# Fitting a nanobody to an archaeal DUF2769 protein

How does a binder cover a surface that is oily in one place and charged in the next? This site on an archaeal DUF2769 domain-containing protein spreads nonpolar side chains, arginines and exposed backbone across helices and loops. Burying the nonpolar parts is favorable, but polar groups that lose their water need new partners.

Target sequence: MNKGLESKVPFIVENITRCMCPGCPVQTGSQCVNEKLGKLDEVMKNVSEGKAPKPEDVPGVYCSSGIAMCSDLDPSQVCICGSCAVWRDHNLVNGKPVYYFCQNGKAQ

Starting nanobody (VHH): QVQLVESGGGLVQAGGSLRLSCAASGFEFDEYGMAWYRQAPGKEREWVAAIGDDGDNTKYADSVKGRFTISRDNAKNTVYLQMNSLKPEDTAVYYCYVFSMLQYWGQGTQVTVSA

Structure prediction before any mutation:
């Protein structure tokens, strides 16, 4: 079984780079997200050197990796995933969940 | 290197209109969503509007919905914010933003709305 093909969104550099989650109103007030962003240069350097990116090091791409590990997100804020290039490229309007992947889990 | 340069800000009376532009360079513009944020003195930066990479999927903060329109021209690598029915509470520095894990911001353009 091709588990990667059953996941709608691959957890790969192209999707990580284009991910809008850190700019989403749900995320922007989170200290946890900001701390991960502060380490992101090192994470992306390691990935460019051939290391696989780990979901716990990336504050985003929840449509691929599932519910966010940061506990201080604000889900009362508007979800703007519909404006995300990753969301559009993978036709997530036709999947489930459609929005709020950080709270509801990965796209299926 | 990524550059975002905002323009079109200024002083306008309440009820007036302004159109902001953000010229982008240094990346594959048509592969990224774009947004406008604003920051009033003494307040945290807040999201205003977002637009998908193809120009179709727009979203707005409740405070500007119906008054502001975000758009983009991928041939010119430019994103716009049309601001109508301006109110004094819209007074802020407006920032262009690229939706990316690496988070690229413009330097901002001042909008001042007088009563």
């Amino acid at each position: 079984m091709n588990k990667g093909l059953e996941s709608k969104v691959p957890f790969i550099v192209e999707n990580i780079t284009r991910c809008m989650c850190p700019g989403c109103p749900v995320q922007t007030g989170s200290q946890c997200v900001n701390e991960k962003l502060g380490k992101l240069d090192e994470v992306m350097k390691n990935v460019s050197e051939g290391k696989a990116p780990k979901p716990e090091d990336v504050p985003g791409v929840y449509c691929s990796s599932g519910i966010a590990m940061c506990s201080d997100l604000d889900p009362s804020q508007v979800c703007i995933c519909g404006s995300c290039a990753v969301w559009r490229d993978h036709n997530l309007v036709n999947g489930k969940p459609v929005y709020y992947f950080c709270q509801n889990g990965k796209a299926q | 290197q990524v550059q975002l340069v905002e323009s079109g800000g200024g002083l306008v009376q309440a009820g007036g209109s302004l159109r902001l532009s953000c010229a982008a360079s240094g990346f594959e513009f048509d592969e990224y969503g774009m947004a406008w944020y604003r920051q009033a003195p003494g307040k945290e930066r807040e999201w205003v509007a977002a637009i998908g990479d193809d120009g179709d999927n727009t979203k707005y903060a409740d405070s500007v919905k119906g008054r502001f329109t975000i758009s983009r021209d991928n041939a010119k690598n430019t994103v716009y914010l049309q601001m109508n029915s301006l109110k004094p509470e819209d007074t802020a520095v407006y920032y262009c933003y690229v939706f990316s894990m690496l988070q690229y911001w413009g330097q901002g353009t001042q909008v001042t709305v007088s009563a």

Nothing here is measured: all structures and effects on binding are a model's predictions. Residues are numbered sequentially along each chain, without an antibody numbering scheme.

At the start, the binder's CDR1 loop meets target R18, CDR2 lies along the target from I80 to R88, and CDR3 reaches target I16 through G23, along with L40 and M44. The binder's framework also takes part, with W47 resting on target P25, V78 and I80.

Each step makes substitutions in the baseline, the best binder so far, and they carry forward only if the prediction improves.

## CDR3 and its neighboring loops

Q: Step 1 makes Y32R and M101S. Binder Y32 rests against target R18, while M101 nestles among target I16, T17, C19, P22, L40, V58 and P59, with backbone hydrogen bonds to T17 and C19. What happens?

A: Predicted binding is greatly reduced, and the binder cannot be placed reliably. An arginine may repel target R18, and serine offers little nonpolar surface, but the two effects cannot be separated.

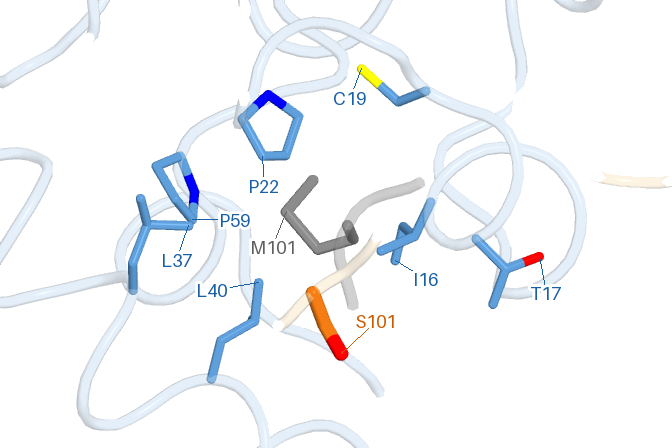
Binder M101S, with the old side chain in gray and the new in orange, among target I16, T17, C19, P22 and L40 in blue. Throughout, dashed lines are the polar contacts of just the one model drawn; the text counts only contacts that most of the models share.

Q: Step 2 combines Y32F, G33A, F99I and S100H. Binder Y32 meets target R18, G33 grazes target S83, F99 covers target M20, G23 and I80, and S100 hydrogen-bonds to the backbone of target T17. How does it fare?

A: The modelled interface deteriorates sharply, leaving no dependable arrangement. Branched isoleucine may be a poor stand-in for a flat ring, though any of the four substitutions could contribute.

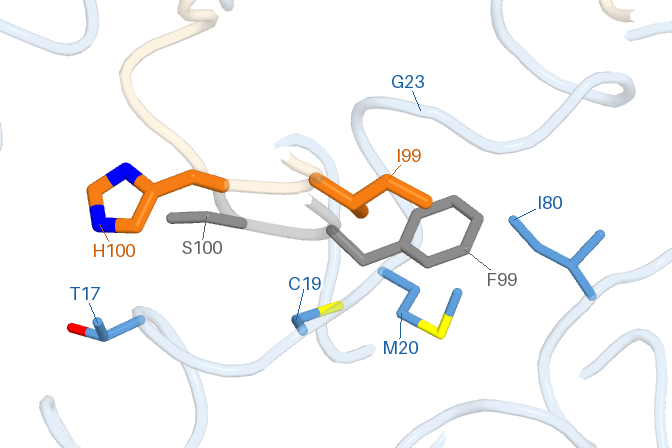
Binder F99I and S100H beside target T17, C19, M20, G23 and I80.

Q: Step 3 tries G52S and M101L. Binder G52 only brushes target S83, and M101 fills the patch around target I16, P22 and L40. What follows?

A: The design is predicted to bind more weakly. Binder S52 now meets target S83, and L101 touches target I16, L40 and M44, but the backbone hydrogen bonds at 101 vanish. Binder S100, Y32 and D53 also lose their contacts with target T17, R18 and A85, respectively. Leucine's branching may shift how the loop sits.

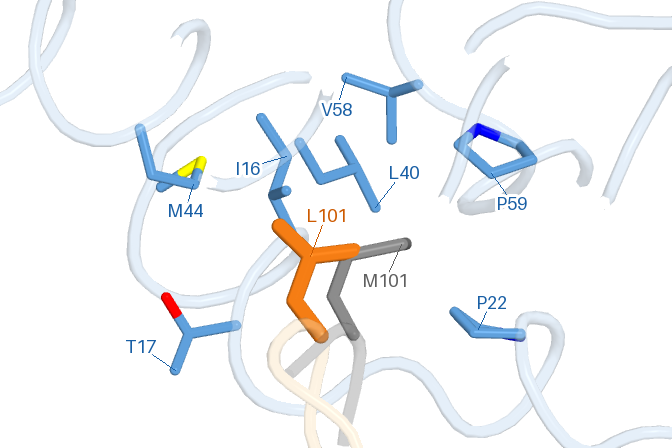
Binder M101L with target I16, T17, P22, L40 and M44.

## Around target A85, R88 and T17

Q: Step 4 makes E31D and A50T. Binder E31 lightly touches target R18 and A85, as A50 does target S83. Does the prediction move?

A: Predicted binding is essentially unchanged, so neither is kept. Binder D31 retains the same faint contacts, T50 skims target M20, I80 and S83, and D53 leaves target A85. Both new residues seem too loosely engaged to matter.

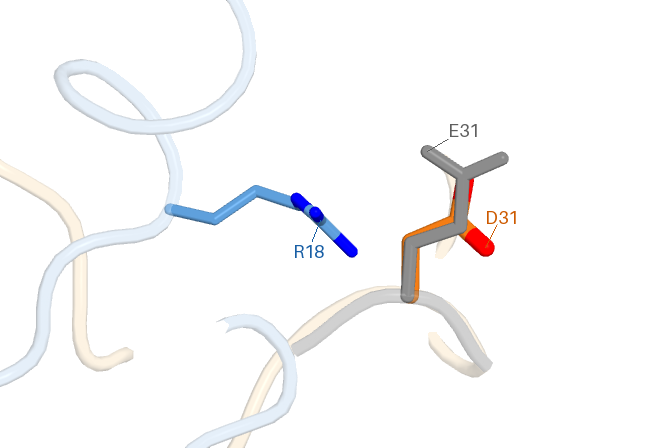
Binder E31D next to target R18.

Q: Step 5 pairs D53W with S100H. Binder D53 lies against target A85 and forms a salt bridge with target R88, while S100 bonds to the target T17 backbone. What is the effect?

A: Predicted binding is strongly reduced, and no trustworthy complex emerges. Tryptophan cannot keep the salt bridge and needs far more room, a plausible cause, although the histidine may share the blame.

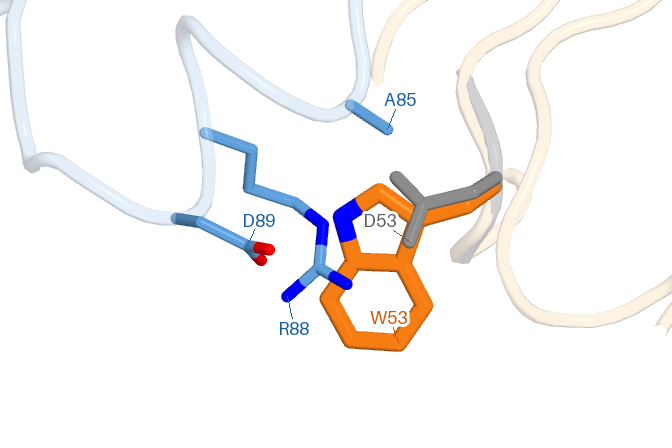
Binder D53W, overlaid on the earlier design's pose, with target A85, R88 and D89.

Q: Step 6 introduces D54W and S100E. Binder D54 leans on target R88 and pairs with its charge, and S100 bonds to target T17. What results?

A: The variant is predicted to bind far more weakly, and its placement is uncertain. Tryptophan may be too bulky here, or glutamate may bring an unpartnered charge close to the target backbone.

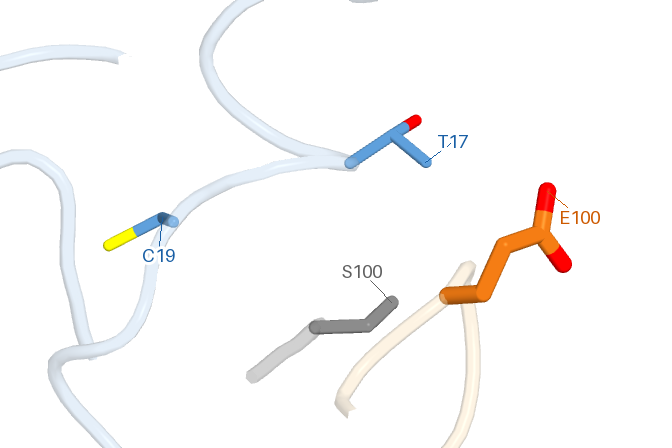
Binder S100E, overlaid on the earlier design's pose, with target T17 and C19.

Q: Step 7 makes D53E, T58V, F99I and S100Y. Binder D53 engages target A85 and R88, T58 has no lasting contact, F99 covers target M20, G23 and I80, and S100 bonds to target T17. How does it compare?

A: The modelled interface deteriorates badly, with no credible binding geometry. Glutamate preserves the charge at 53 but changes its reach. F99I, shared with step 2, is another suspect.

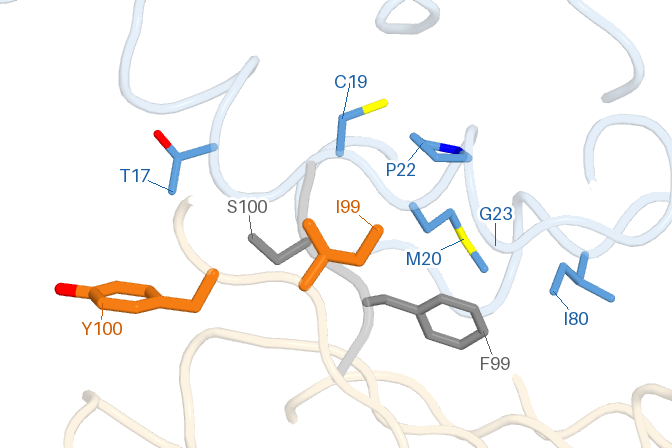
Binder F99I and S100Y, overlaid on the earlier design's pose, with target T17, M20, G23 and I80.

Q: Step 8 adds charges through I51E and S100R. Binder I51 grazes target S83, and S100 bonds to the target T17 backbone. What changes?

A: Predicted binding stays about the same, and the baseline stands. Binder E51 brushes target M20, while R100 skims target T17 without the hydrogen bond. Binder L102 gains target L40, as D53 and Q103 lose target A85 and P22, respectively. The serine's bond appears dispensable, perhaps because the new contact offsets its loss.

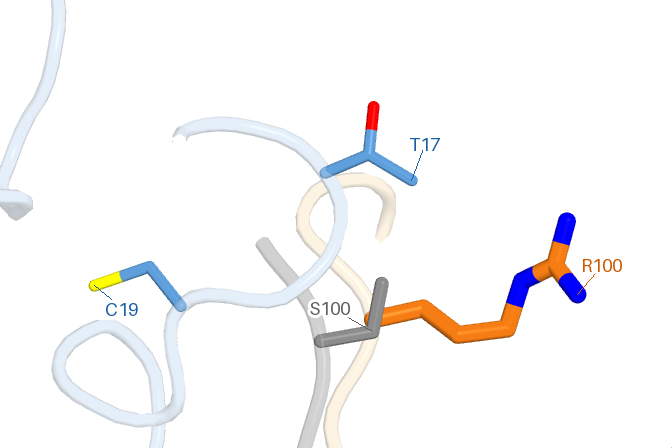
Binder S100R near target T17 and C19.

## The target loops at M20 and I80, and nearby R18

Q: Step 9 tries G52L and F99N. Binder G52 sits just within reach of target S83, and F99 spans target M20, G23 and I80. What comes of it?

A: Predicted binding is reduced. Binder L52 gains contact with target S83, C84, A85 and R88, but N99 keeps only target M20. Binder S100 and M101 both lose their hydrogen bonds to target T17. The added CDR2 contact apparently does not make up for the missing ring, or itself displaces the binder.

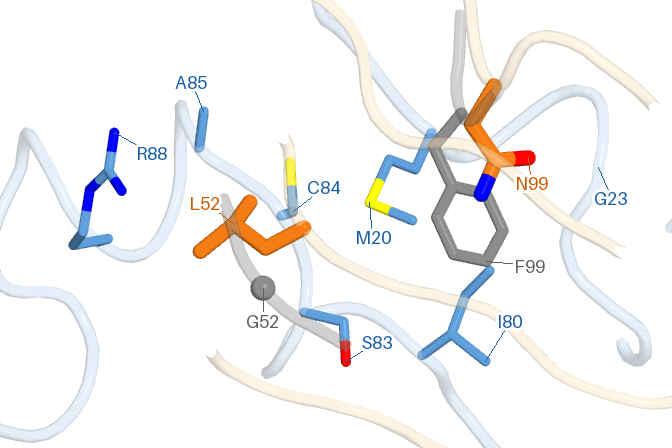
Binder F99N and G52L with target M20, G23, I80, S83, A85 and R88.

Q: Step 10 joins Y32E to F99I, replacing the binder ring on target R18 and the one on target M20, G23 and I80. What is predicted?

A: The design is predicted to bind much more weakly, with no settled position on the target. Glutamate could in principle pair with the arginine, but removing both rings probably costs more than that could return.

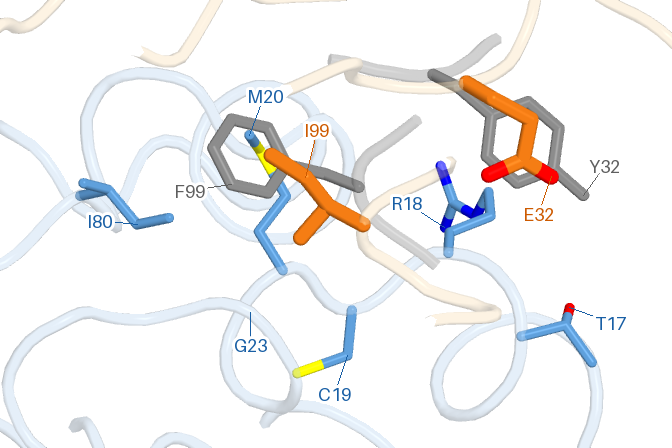
Binder F99I and Y32E beside target R18, M20, G23 and I80.

Q: Step 11 makes Y32W, G33A, D53Y and M101V. Binder Y32 meets target R18, G33 grazes target S83, D53 engages target A85 and R88, and M101 occupies the patch around target I16 and L40. How does it turn out?

A: The modelled interface deteriorates severely, and no reliable contacts can be read. Larger rings may crowd the arginines while the salt bridge at 53 is lost, but no single cause can be identified.

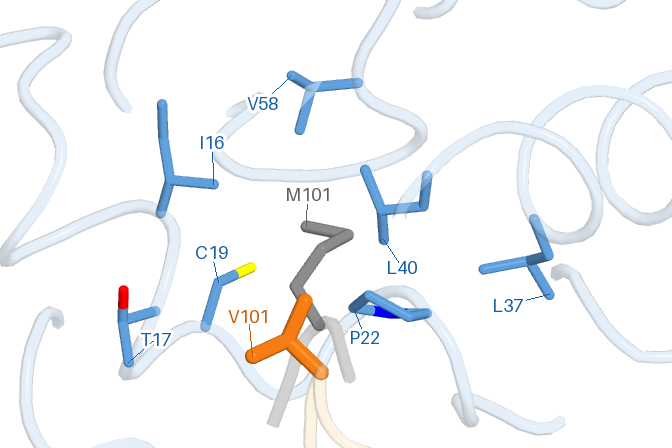
Binder M101V among target I16, T17, C19, P22 and L40.

## The target helices bearing R18, M44 and R88

Q: Step 12 combines E31L and L102Y. Binder E31 brushes target R18 and A85, and L102 rests on target M44. What happens?

A: Predicted binding is improved, and both substitutions enter the baseline. Binder L31 makes a backbone hydrogen bond to target R18, and Y102 reaches target T17 as well as M44, although D53 leaves target A85. The larger ring may help by spanning more surface, but the new bond could matter as much.

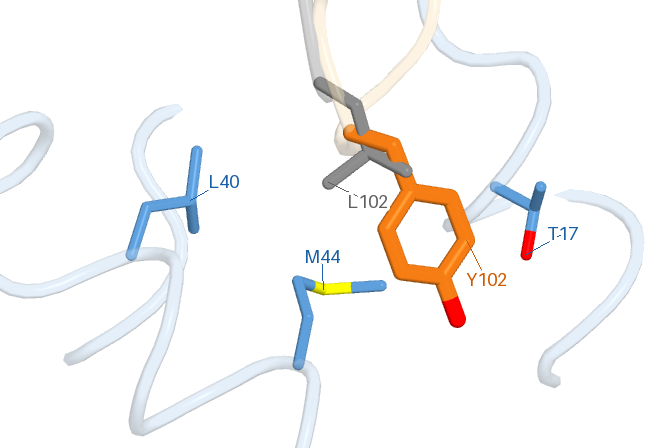
Binder L102Y with target T17, L40 and M44.

Q: Step 13 makes D54I and F99Y. Binder D54 forms a salt bridge with target R88, and F99 covers target M20, G23 and I80. How does it fare?

A: This design is predicted to bind more tightly and becomes the baseline. Binder I54 lies against target R88, Y99 keeps the ring's contacts, and N57 gains a hydrogen bond to the target G82 backbone. Arginine has a nonpolar stem that isoleucine may cover while binder D53 still offers a countercharge. Neither substitution is tested alone.

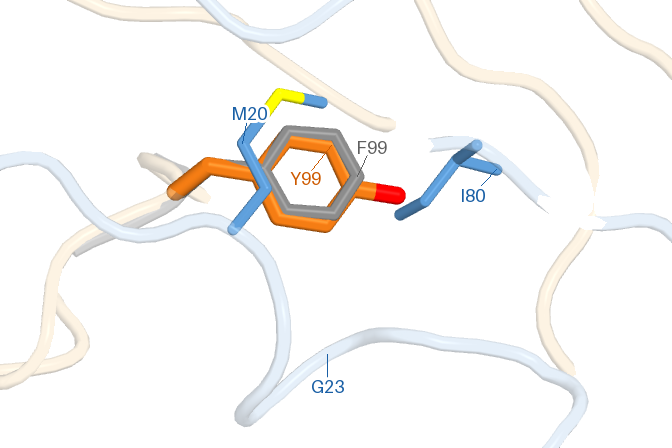
Binder F99Y against target M20, G23 and I80.

## CDR3 and the surface around target T17

Q: Step 14 tries Y32W, Y99T, S100V and Y102P. Binder Y32 now touches target T17 and R18, Y99 covers target M20, G23 and I80, S100 bonds to target T17, and Y102 spans target T17 and M44. What follows?

A: Predicted binding is greatly reduced, with no convincing docked structure. CDR3 gives up two rings, and proline restricts its backbone, so the loop may lose both its contact surface and its shape.

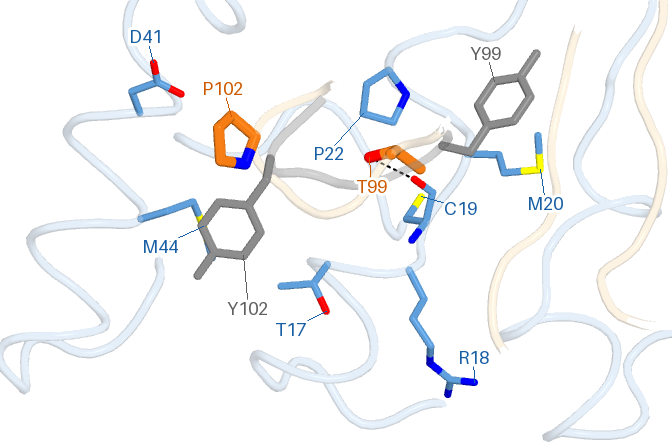
Binder Y99T and Y102P near target T17, M20, P22, D41 and M44.

Q: Step 15 makes L31E, Y32V, Y99H and Y102F. Binder L31 bonds to target R18, Y32 meets target T17 and R18, Y99 covers target M20, G23 and I80, and Y102 touches target T17 and M44. What is the result?

A: The modelled interface deteriorates greatly. Binder H99 and F102 keep the old contacts, H99 adds a hydrogen bond to the target M20 backbone, and D56 gains a salt bridge with target R88. However, binder E31 merely grazes target R18, and V32 loses steady contact. The loosened CDR1 is a likely cause, though burying the more polar histidine may also carry a cost.

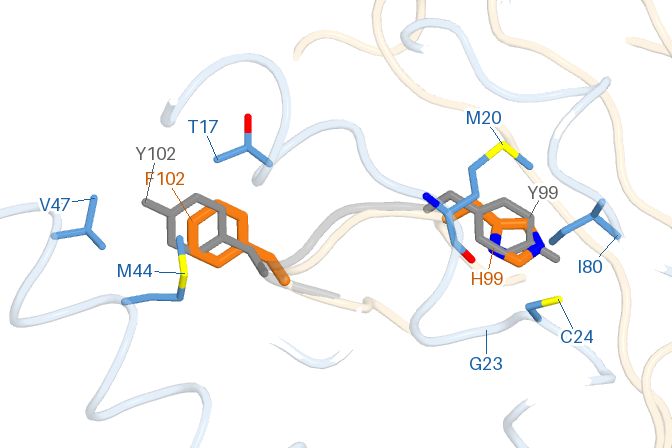
Binder Y99H and Y102F with target T17, M20, G23, M44 and I80.

Q: Step 16 combines G52S, N57S, S100T and M101G. Binder G52 brushes target S83, N57 touches and hydrogen-bonds to target G82 and S83, and S100 bonds to target T17. Binder M101 contacts target I16, C19, P22, L40, M44 and V58, with a backbone bond to T17. How does it compare?

A: Predicted binding is improved, and all four are kept. Binder S52 settles against target S83, S57 hydrogen-bonds to target G82 and S83, and T100 and G101 only skim the surface. Binder Y99 leaves target M20, G23 and I80 and bonds to the target I16 backbone, while W47 and A50 gain contact with target I80. Glycine may give the tyrosine the room and flexibility to take over much of the methionine's patch, though the CDR2 serines could also contribute.

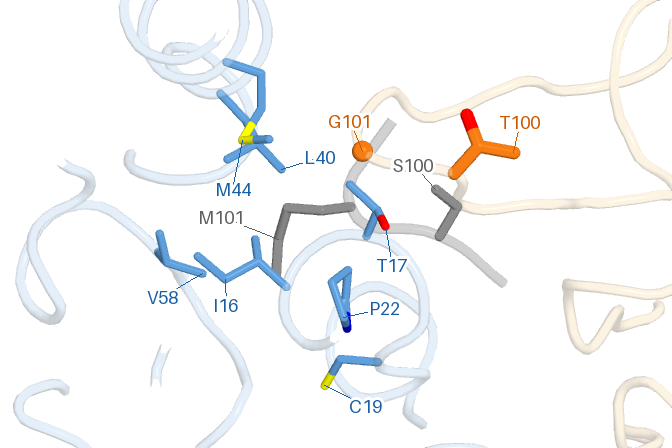
Binder M101G and S100T among target I16, T17, P22, L40 and M44.

## The whole interface

The best design comes from step 16 and is predicted to bind far more tightly than the start. It carries E31L, G52S, D54I, N57S, F99Y, S100T, M101G and L102Y.

Final sequence: QVQLVESGGGLVQAGGSLRLSCAASGFEFDLYGMAWYRQAPGKEREWVAAISDIGDSTKYADSVKGRFTISRDNAKNTVYLQMNSLKPEDTAVYYCYVYTGYQYWGQGTQVTVSA

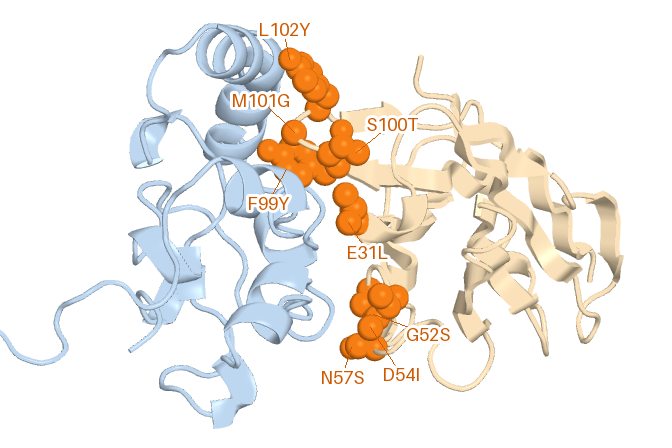
The whole final complex, with the target in pale blue, the binder in pale orange and side chains that differ from the start as orange spheres.

Because every step changes several residues, the preferences at each position are inferences. In CDR3, the predictions favor tyrosines at binder 99 and 102. Binder Y99 ends up on target T17, P22 and L40 with a hydrogen bond to target I16, and Y102 rests on target D41 and M44. The patch around target P22 and L40 seems to need covering, either by methionine at binder 101 or by Y99 when 101 is glycine. Binder 100 can do without its hydrogen bond.

Around target R18 and R88, the predictions favor a mixture of charge and nonpolar contact. Binder D53 forms salt bridges with both arginines, Y32 and I54 lie against them, and L31 adds a backbone hydrogen bond. Small polar serines at binder 52 and 57 suit the target loop at G82 and S83. Binder W47, A50 and K59 cover target I80, while Y37 and Y97 meet target G23.

The predictions disfavor combinations that put a smaller side chain at binder 99, replace Y32 or D53, or introduce proline at 102. Serine, leucine and valine at binder 101 also appear only in designs predicted to bind more weakly.